The site on this target, a site-specific integrase from Alteromonadales, posed a problem of mixed chemistry. Greasy side chains lay beside acidic and basic ones, spread over helices and an exposed loop, and a binder had to cover the nonpolar surface while accommodating the polar groups around it.

Target sequence: MFERLPKLGVSPQVIYALKFIALTGCRPIEVTGARWSEFDFVTMLWTIPCERVKQKKGGDRIHKVPITQNMLVMLDELRSAFNYLNSDYVFPSTTSITCAPGQQPIDRHSLSRAVNRKLDQLGVPKFVPHDLRRTLATRLGDSDIGADPIVVEKILNHQLQGMQKVYNLQEYMLKRREALEKWEAKFRV

The starting design was a 65-residue minibinder: HPLSPEERARRRRRRELIDEIQDAFREYLDTLNPEVRPLGDEERQRRLAELRRRMVRLVEELFAL

Modelled complex:
Amino acid sequence: MFERLPKLGVSPQVIYALKFIALTGCRPIEVTGARWSEFDFVTMLWTIPCERVKQKKGGDRIHKVPITQNMLVMLDELRSAFNYLNSDYVFPSTTSITCAPGQQPIDRHSLSRAVNRKLDQLGVPKFVPHDLRRTLATRLGDSDIGADPIVVEKILNHQLQGMQKVYNLQEYMLKRREALEKWEAKFRV
Amino acid sequence: HPLSPEERARRRRRRELIDEIQDAFREYLDTLNPEVRPLGDEERQRRLAELRRRMVRLVEELFAL
């Protein structure tokens, strides 16, 4: 699918955002609003701050996402393509008639519109960008990856009911990284 | 127009830097794990600091291309 989208006129920001959702399981709005300042290339972690995480107003939960090798490649390609804008947005809008290029990120609804407009040309069943998260959740649990259900819940950043205790996020972080690395290996070229 | 020698060199260097960053990060993770790297605490912290500095330098070079 992703290789055919450039031929159908879908912008690179949209294509990379869809790939990020597919590879990380993050929500579309979390991906489209990503800022370069959220990425730490020493720890190889992308930290989504609490104001951008889906939760109750005033919540303080953050989401830390492993930066995998394919993510690093895509981040370098995005930077090379859009560095001239001097924007902090990883997925900058360049087509807005109301804002200068790079002043805003792409709109998450641009992902849905791009896919919907091109579905007939792709010959694939209708889907929405959020479906890519469900695909990741299902595939991580399959026997070839075999991720523990709690690791999958942490990858998806689901708020667990009632049983939250301080626990070793570093232990889950290594297992989350392993699972995502096995998943992305299935997408190699 | 075909790629200039400078653009071909930049593409080669990007690939090299991405590989070096990945290798340095794998060594960093291994150095954190006493079962993989049985080191004393001072040596461990010294090696971690060196790897952090190397990764910063590599990422800065990559993004400067």

All structures and binding effects described here were model predictions, and experiments might show otherwise.

The binder presented two helices to the site. From the first, Arg14 formed a salt bridge with target Asp76 and a hydrogen bond to Ser80, while Ile18, Ile21 and Gln22 rested against target Val73, Leu72 and Gln69, respectively. Binder Phe25 lay across target Thr43, Met44 and Arg177. From the second helix, Arg52, Met55, Val59 and Phe63 lined the target loop running from Phe41 to Met44, with Phe63 also reaching target Arg79 and Leu62 meeting target Asp76. Each trial was compared with the parent, meaning the best design up to that point.

Trial 1 introduced F25W+F63Q, and the predicted association with the target was disfavored relative to the parent. The variant could not be placed reliably, so its contacts were unknown. Tryptophan demanded more room beside target Thr43 and Met44, and glutamine removed the ring that had met target Phe41 and Arg79. Either could have been responsible.

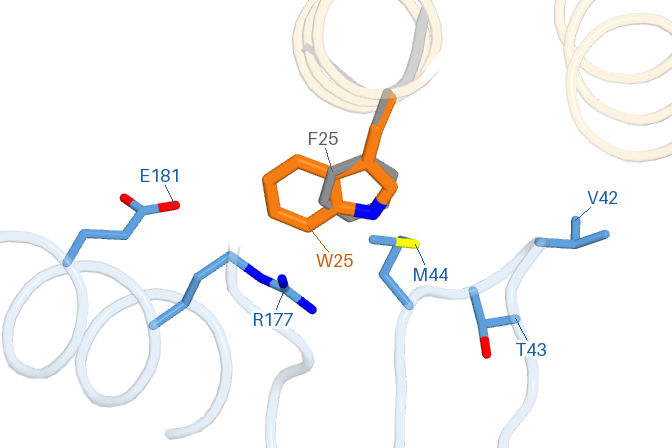
F25W, laid onto the parent's pose near target Thr43, Met44 and Arg177, with the old side chain in gray, the new one in orange and target residues in blue. Here and below, any dashes link polar atoms that lie close in one sampled model; the text follows the consensus of the predictions, so the two can differ.

In trial 2, with F63Y present, modelled binding appeared diminished. The pose again became uncertain, although only a hydroxyl had been added to this second-helix ring. The space by target Phe41 and Arg79 may have offered no good partner for a polar tip.

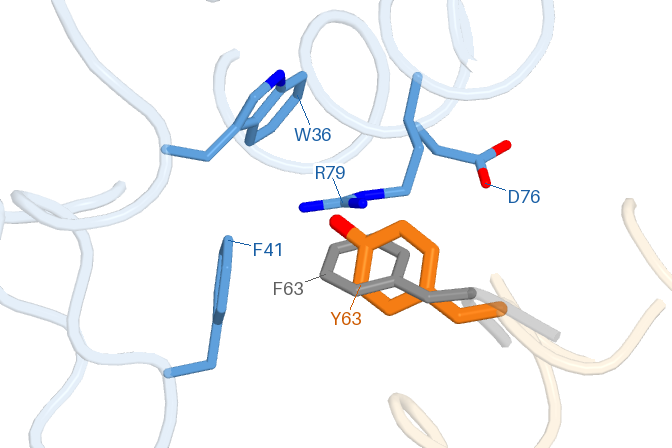
F63Y near target Trp36, Phe41, Asp76 and Arg79.

Trial 3, R14I+F63V, was expected to weaken the complex. No dependable pose emerged. Isoleucine could not reproduce the bonds from binder Arg14 to target Asp76 and Ser80, and valine offered target Phe41 much less surface than a ring. The two costs could not be separated.

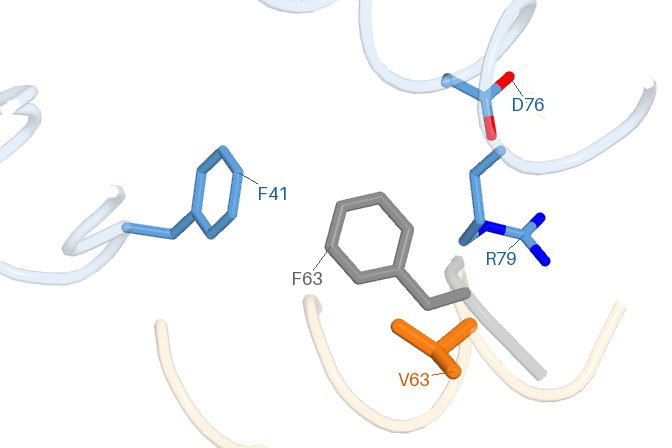
F63V, laid onto the parent's pose near target Phe41, Asp76 and Arg79.

For the binder carrying L29A in trial 4, computed association was less favorable than for the parent. Leu29, on the first helix, had only grazed target Leu174 and Arg177, yet shortening it left the placement unresolved. It may have sheltered the edge of the interface or supported the binder's own fold.

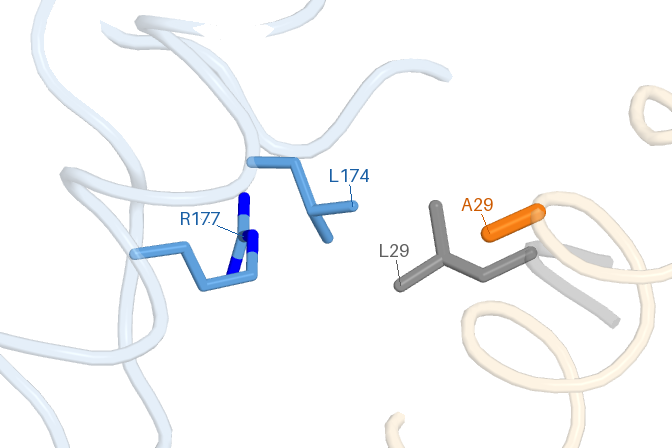
L29A near target Leu174 and Arg177.

With Q22V in trial 5, predicted binding appeared greatly enhanced. Both the old glutamine and the new valine lay against target Gln69, so the contacts did not explain the size of the gain. A compact, nonpolar side chain may have cost less to immobilize and strip of water. This variant became the parent.

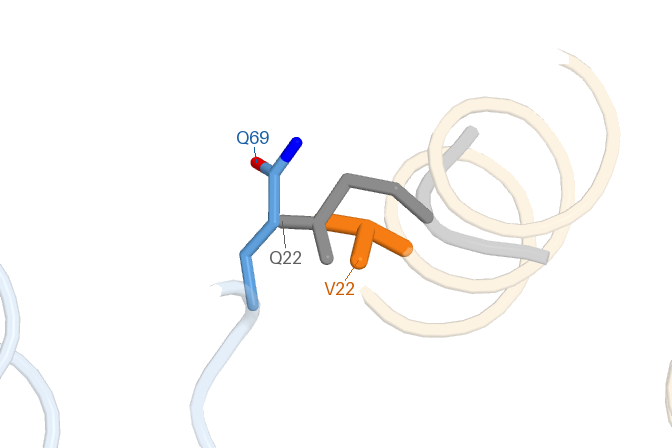
Q22V beside target Gln69.

Trial 6 tested F63H, which was expected to loosen the complex. Histidine still met target Phe41 and Arg79, but a backbone hydrogen bond to Arg79, present in the new parent, was lost, as was the contact between binder Ile21 and target Leu72. Together with the tyrosine result, this suggested that position 63 preferred a wholly nonpolar ring.

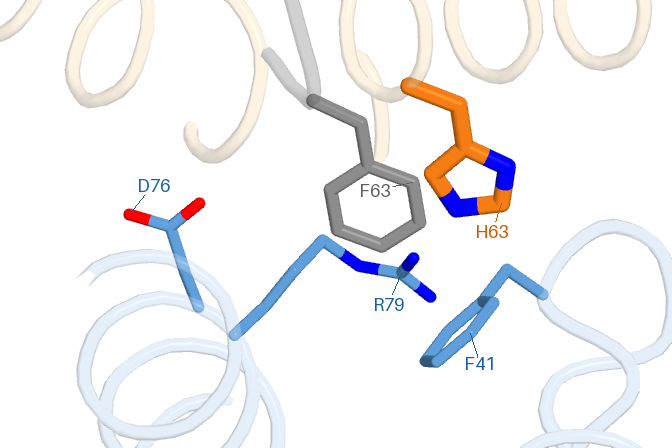
F63H near target Phe41, Asp76 and Arg79.

For the binder carrying F25H+V59L in trial 7, predicted association was favored over the parent. His25 stayed against target Met44, gave up Arg177 and formed a hydrogen bond to the backbone of Thr43. On the second helix, Leu59 kept target Phe41 and extended to Val42, while the backbone bond from binder Phe63 to target Arg79 disappeared. Loops often expose backbone groups beside nonpolar side chains, so both substitutions made chemical sense, but neither could be credited alone. Both were carried forward.

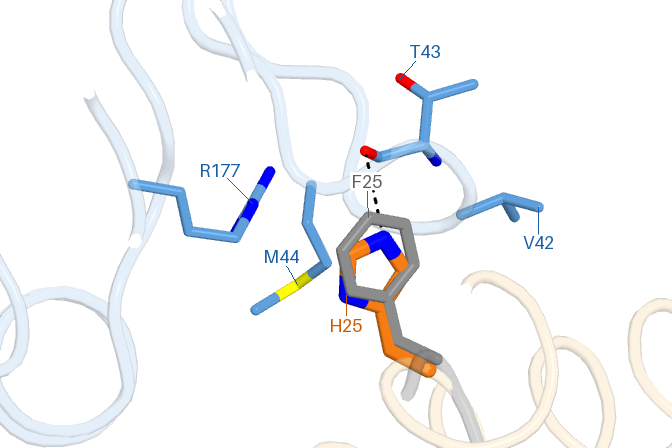
F25H near target Val42, Thr43, Met44 and Arg177.

In trial 8, with E20M present, modelled binding appeared essentially unaffected. Neither glutamate nor methionine at this first-helix position made a lasting contact with the target, which probably explained why removing a charge mattered so little. The parent was retained.

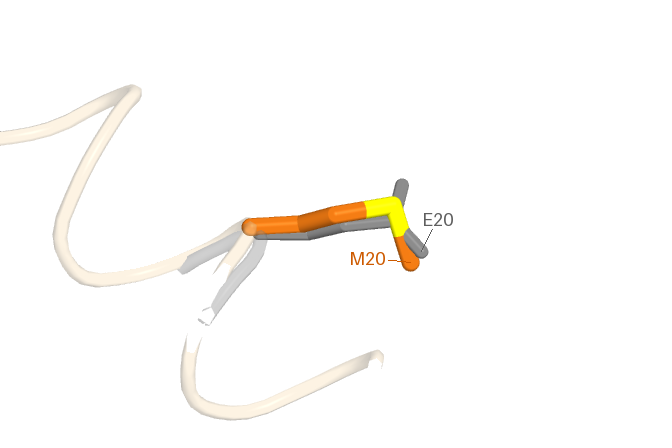
E20M, with no target residue close enough to be drawn.

Trial 9, I18M, was expected to weaken the complex severely. In the parent, Ile18 sat against target Leu72 and Val73, whereas the methionine variant had no trustworthy pose. Both residues are hydrophobic, so shape was the likelier issue: a short, branched side chain may have fitted this helical surface better than a long, flexible one.

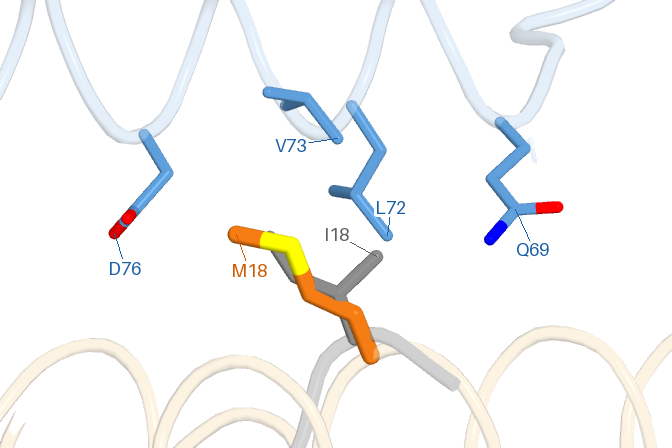
I18M near target Gln69, Leu72, Val73 and Asp76.

For the binder carrying L62N in trial 10, computed association was strongly disfavored. Leucine had rested against target Asp76 from the second helix, but asparagine only brushed it, and binder Ile21 lost target Leu72. Despite the charged neighbor, the position seemed to need nonpolar bulk. Asparagine's poor helix propensity may have added to the cost.

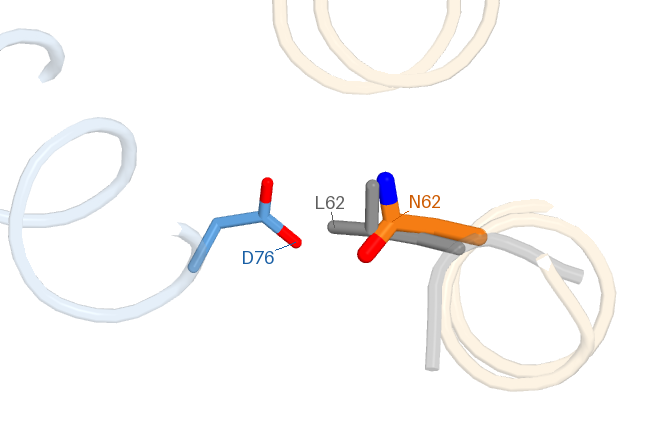
L62N beside target Asp76.

With L59I in trial 11, predicted binding appeared about the same. Isoleucine held target Phe41 but lost Val42, while binder residues 62 and 63 gained backbone hydrogen bonds to target Arg79. These changes may have offset each other, and the parent kept Leu59.

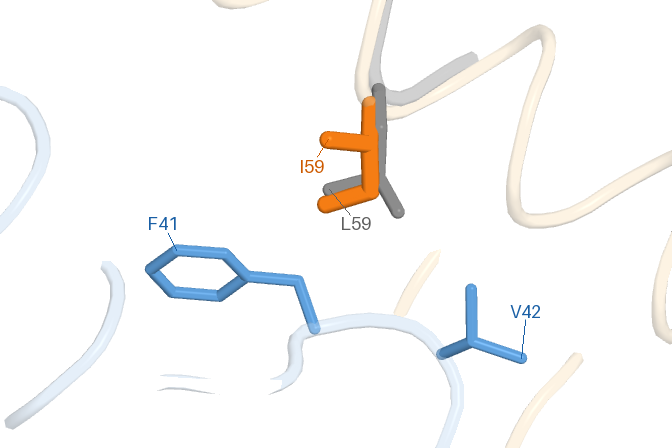
L59I near target Phe41 and Val42.

Trial 12, R26Y+L29R, was expected to destabilize the complex greatly. Binder Arg26 had made no persistent target contact, while Leu29 by then lay against target Leu174. The variant could not be positioned with confidence. A positive charge near target Leu174 and Arg177 was a plausible liability, although the tyrosine could also have contributed.

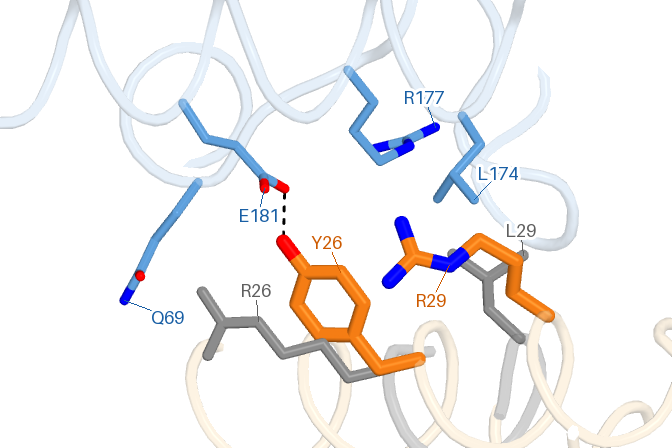
R26Y+L29R near target Gln69, Leu174, Arg177 and Glu181.

For the binder carrying R52L+F63V in trial 13, modelled association fell far below that of the parent. Arg52 had leaned on target Val42 from the second helix, and Phe63 on target Phe41 and Arg79, but the variant's pose was undetermined. Losing the ring fitted the earlier results at position 63, though the share due to R52L remained unknown.

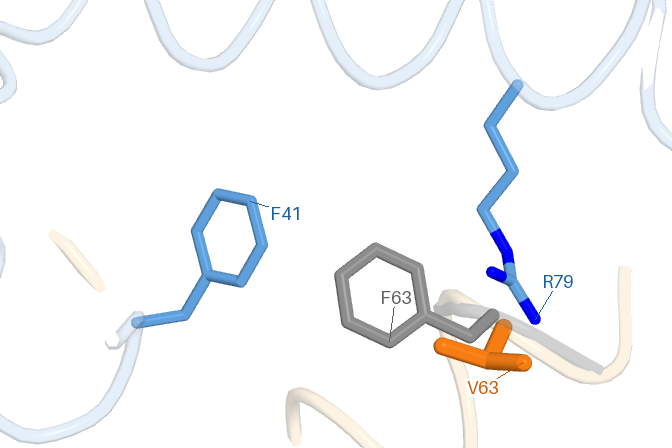
F63V, laid onto the parent's pose near target Phe41 and Arg79.

In trial 14, with M55K present, predicted binding appeared enhanced. Like methionine, lysine lay against target Val42, but it also formed a hydrogen bond to that residue's backbone. Binder Leu62 gained a backbone bond to target Arg79 as well. A hydrocarbon stem ending in a donor seemed well matched to the loop, and this variant became the parent.

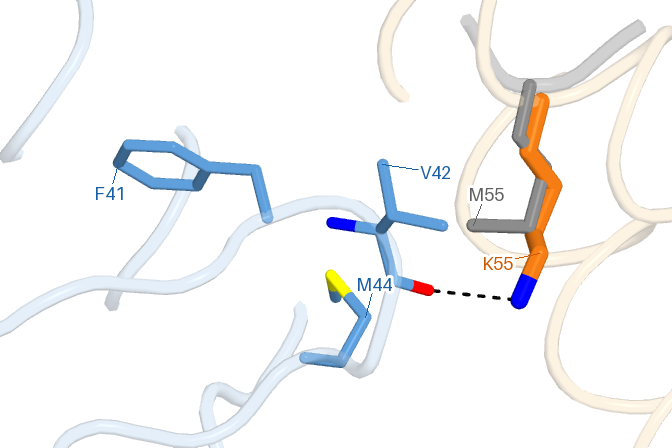
M55K near target Phe41, Val42 and Met44.

Trial 15, L62M, was expected to strengthen the complex. Methionine only skimmed target Leu72, Asp76 and Arg79, without leucine's backbone bond to Arg79. Elsewhere, binder Arg11 gained a salt bridge with target Glu77, Arg14 settled against target Asp76, and Ile21 lost target Leu72. The benefit may therefore have come indirectly, from a flexible nonpolar side chain letting the first helix reseat. The substitution was kept.

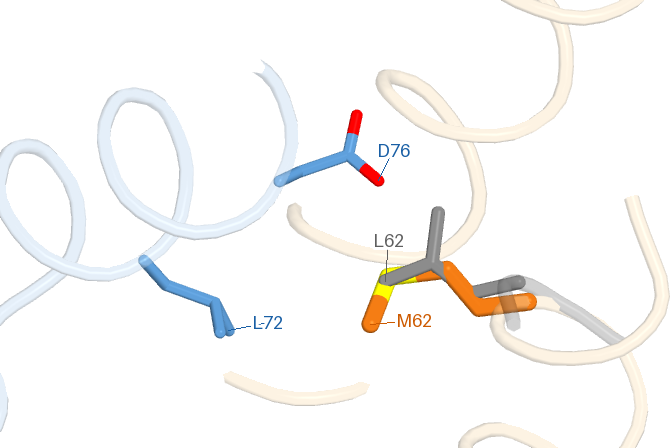
L62M near target Leu72 and Asp76.

The best design overall carried Q22V+F25H+M55K+V59L+L62M. It had a confidently modelled interface and was predicted to bind far better than the starting design.

Final sequence: HPLSPEERARRRRRRELIDEIVDAHREYLDTLNPEVRPLGDEERQRRLAELRRRKVRLLEEMFAL

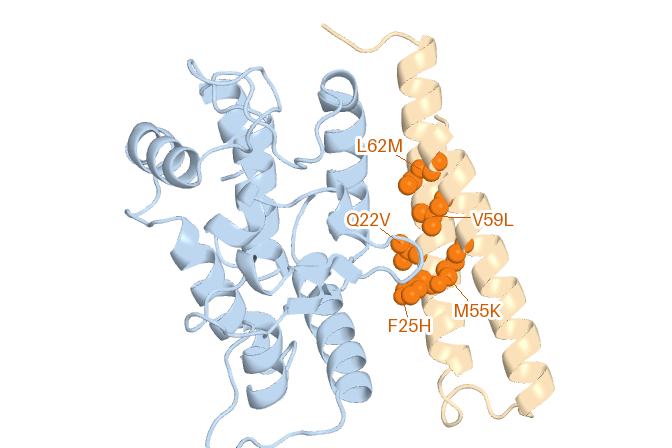
The final complex, with the target in pale blue, the binder in pale orange and side chains that differ from the start as orange spheres.

Along the target's helical face, the predictions favored compact, branched binder residues: Ile18 against Leu72 and Val73, and Val22 against Gln69. Polar contacts flanked them in the final model, with binder Arg11, Arg14 and Arg15 pairing with target Asp76 and Glu77, and binder Asp19 hydrogen bonding to target Gln69, although none of these was tested alone.

At the target loop, the predictions favored nonpolar cover combined with a donor for the backbone. Binder Phe63 and leucine or isoleucine at 59 covered Phe41, Arg52 and Val56 lay against Val42, and Lys55 bonded to the Val42 backbone. Binder His25 rested on Thr43 and Met44, though its hydrogen bond was not evident in the final model. Leucine was preferred at binder position 29, beside target Leu174, and methionine at 62. The computed results argued against polar rings at 63, asparagine at 62, methionine at 18 and truncation at 29, even where the change looked conservative or the original contact looked slight.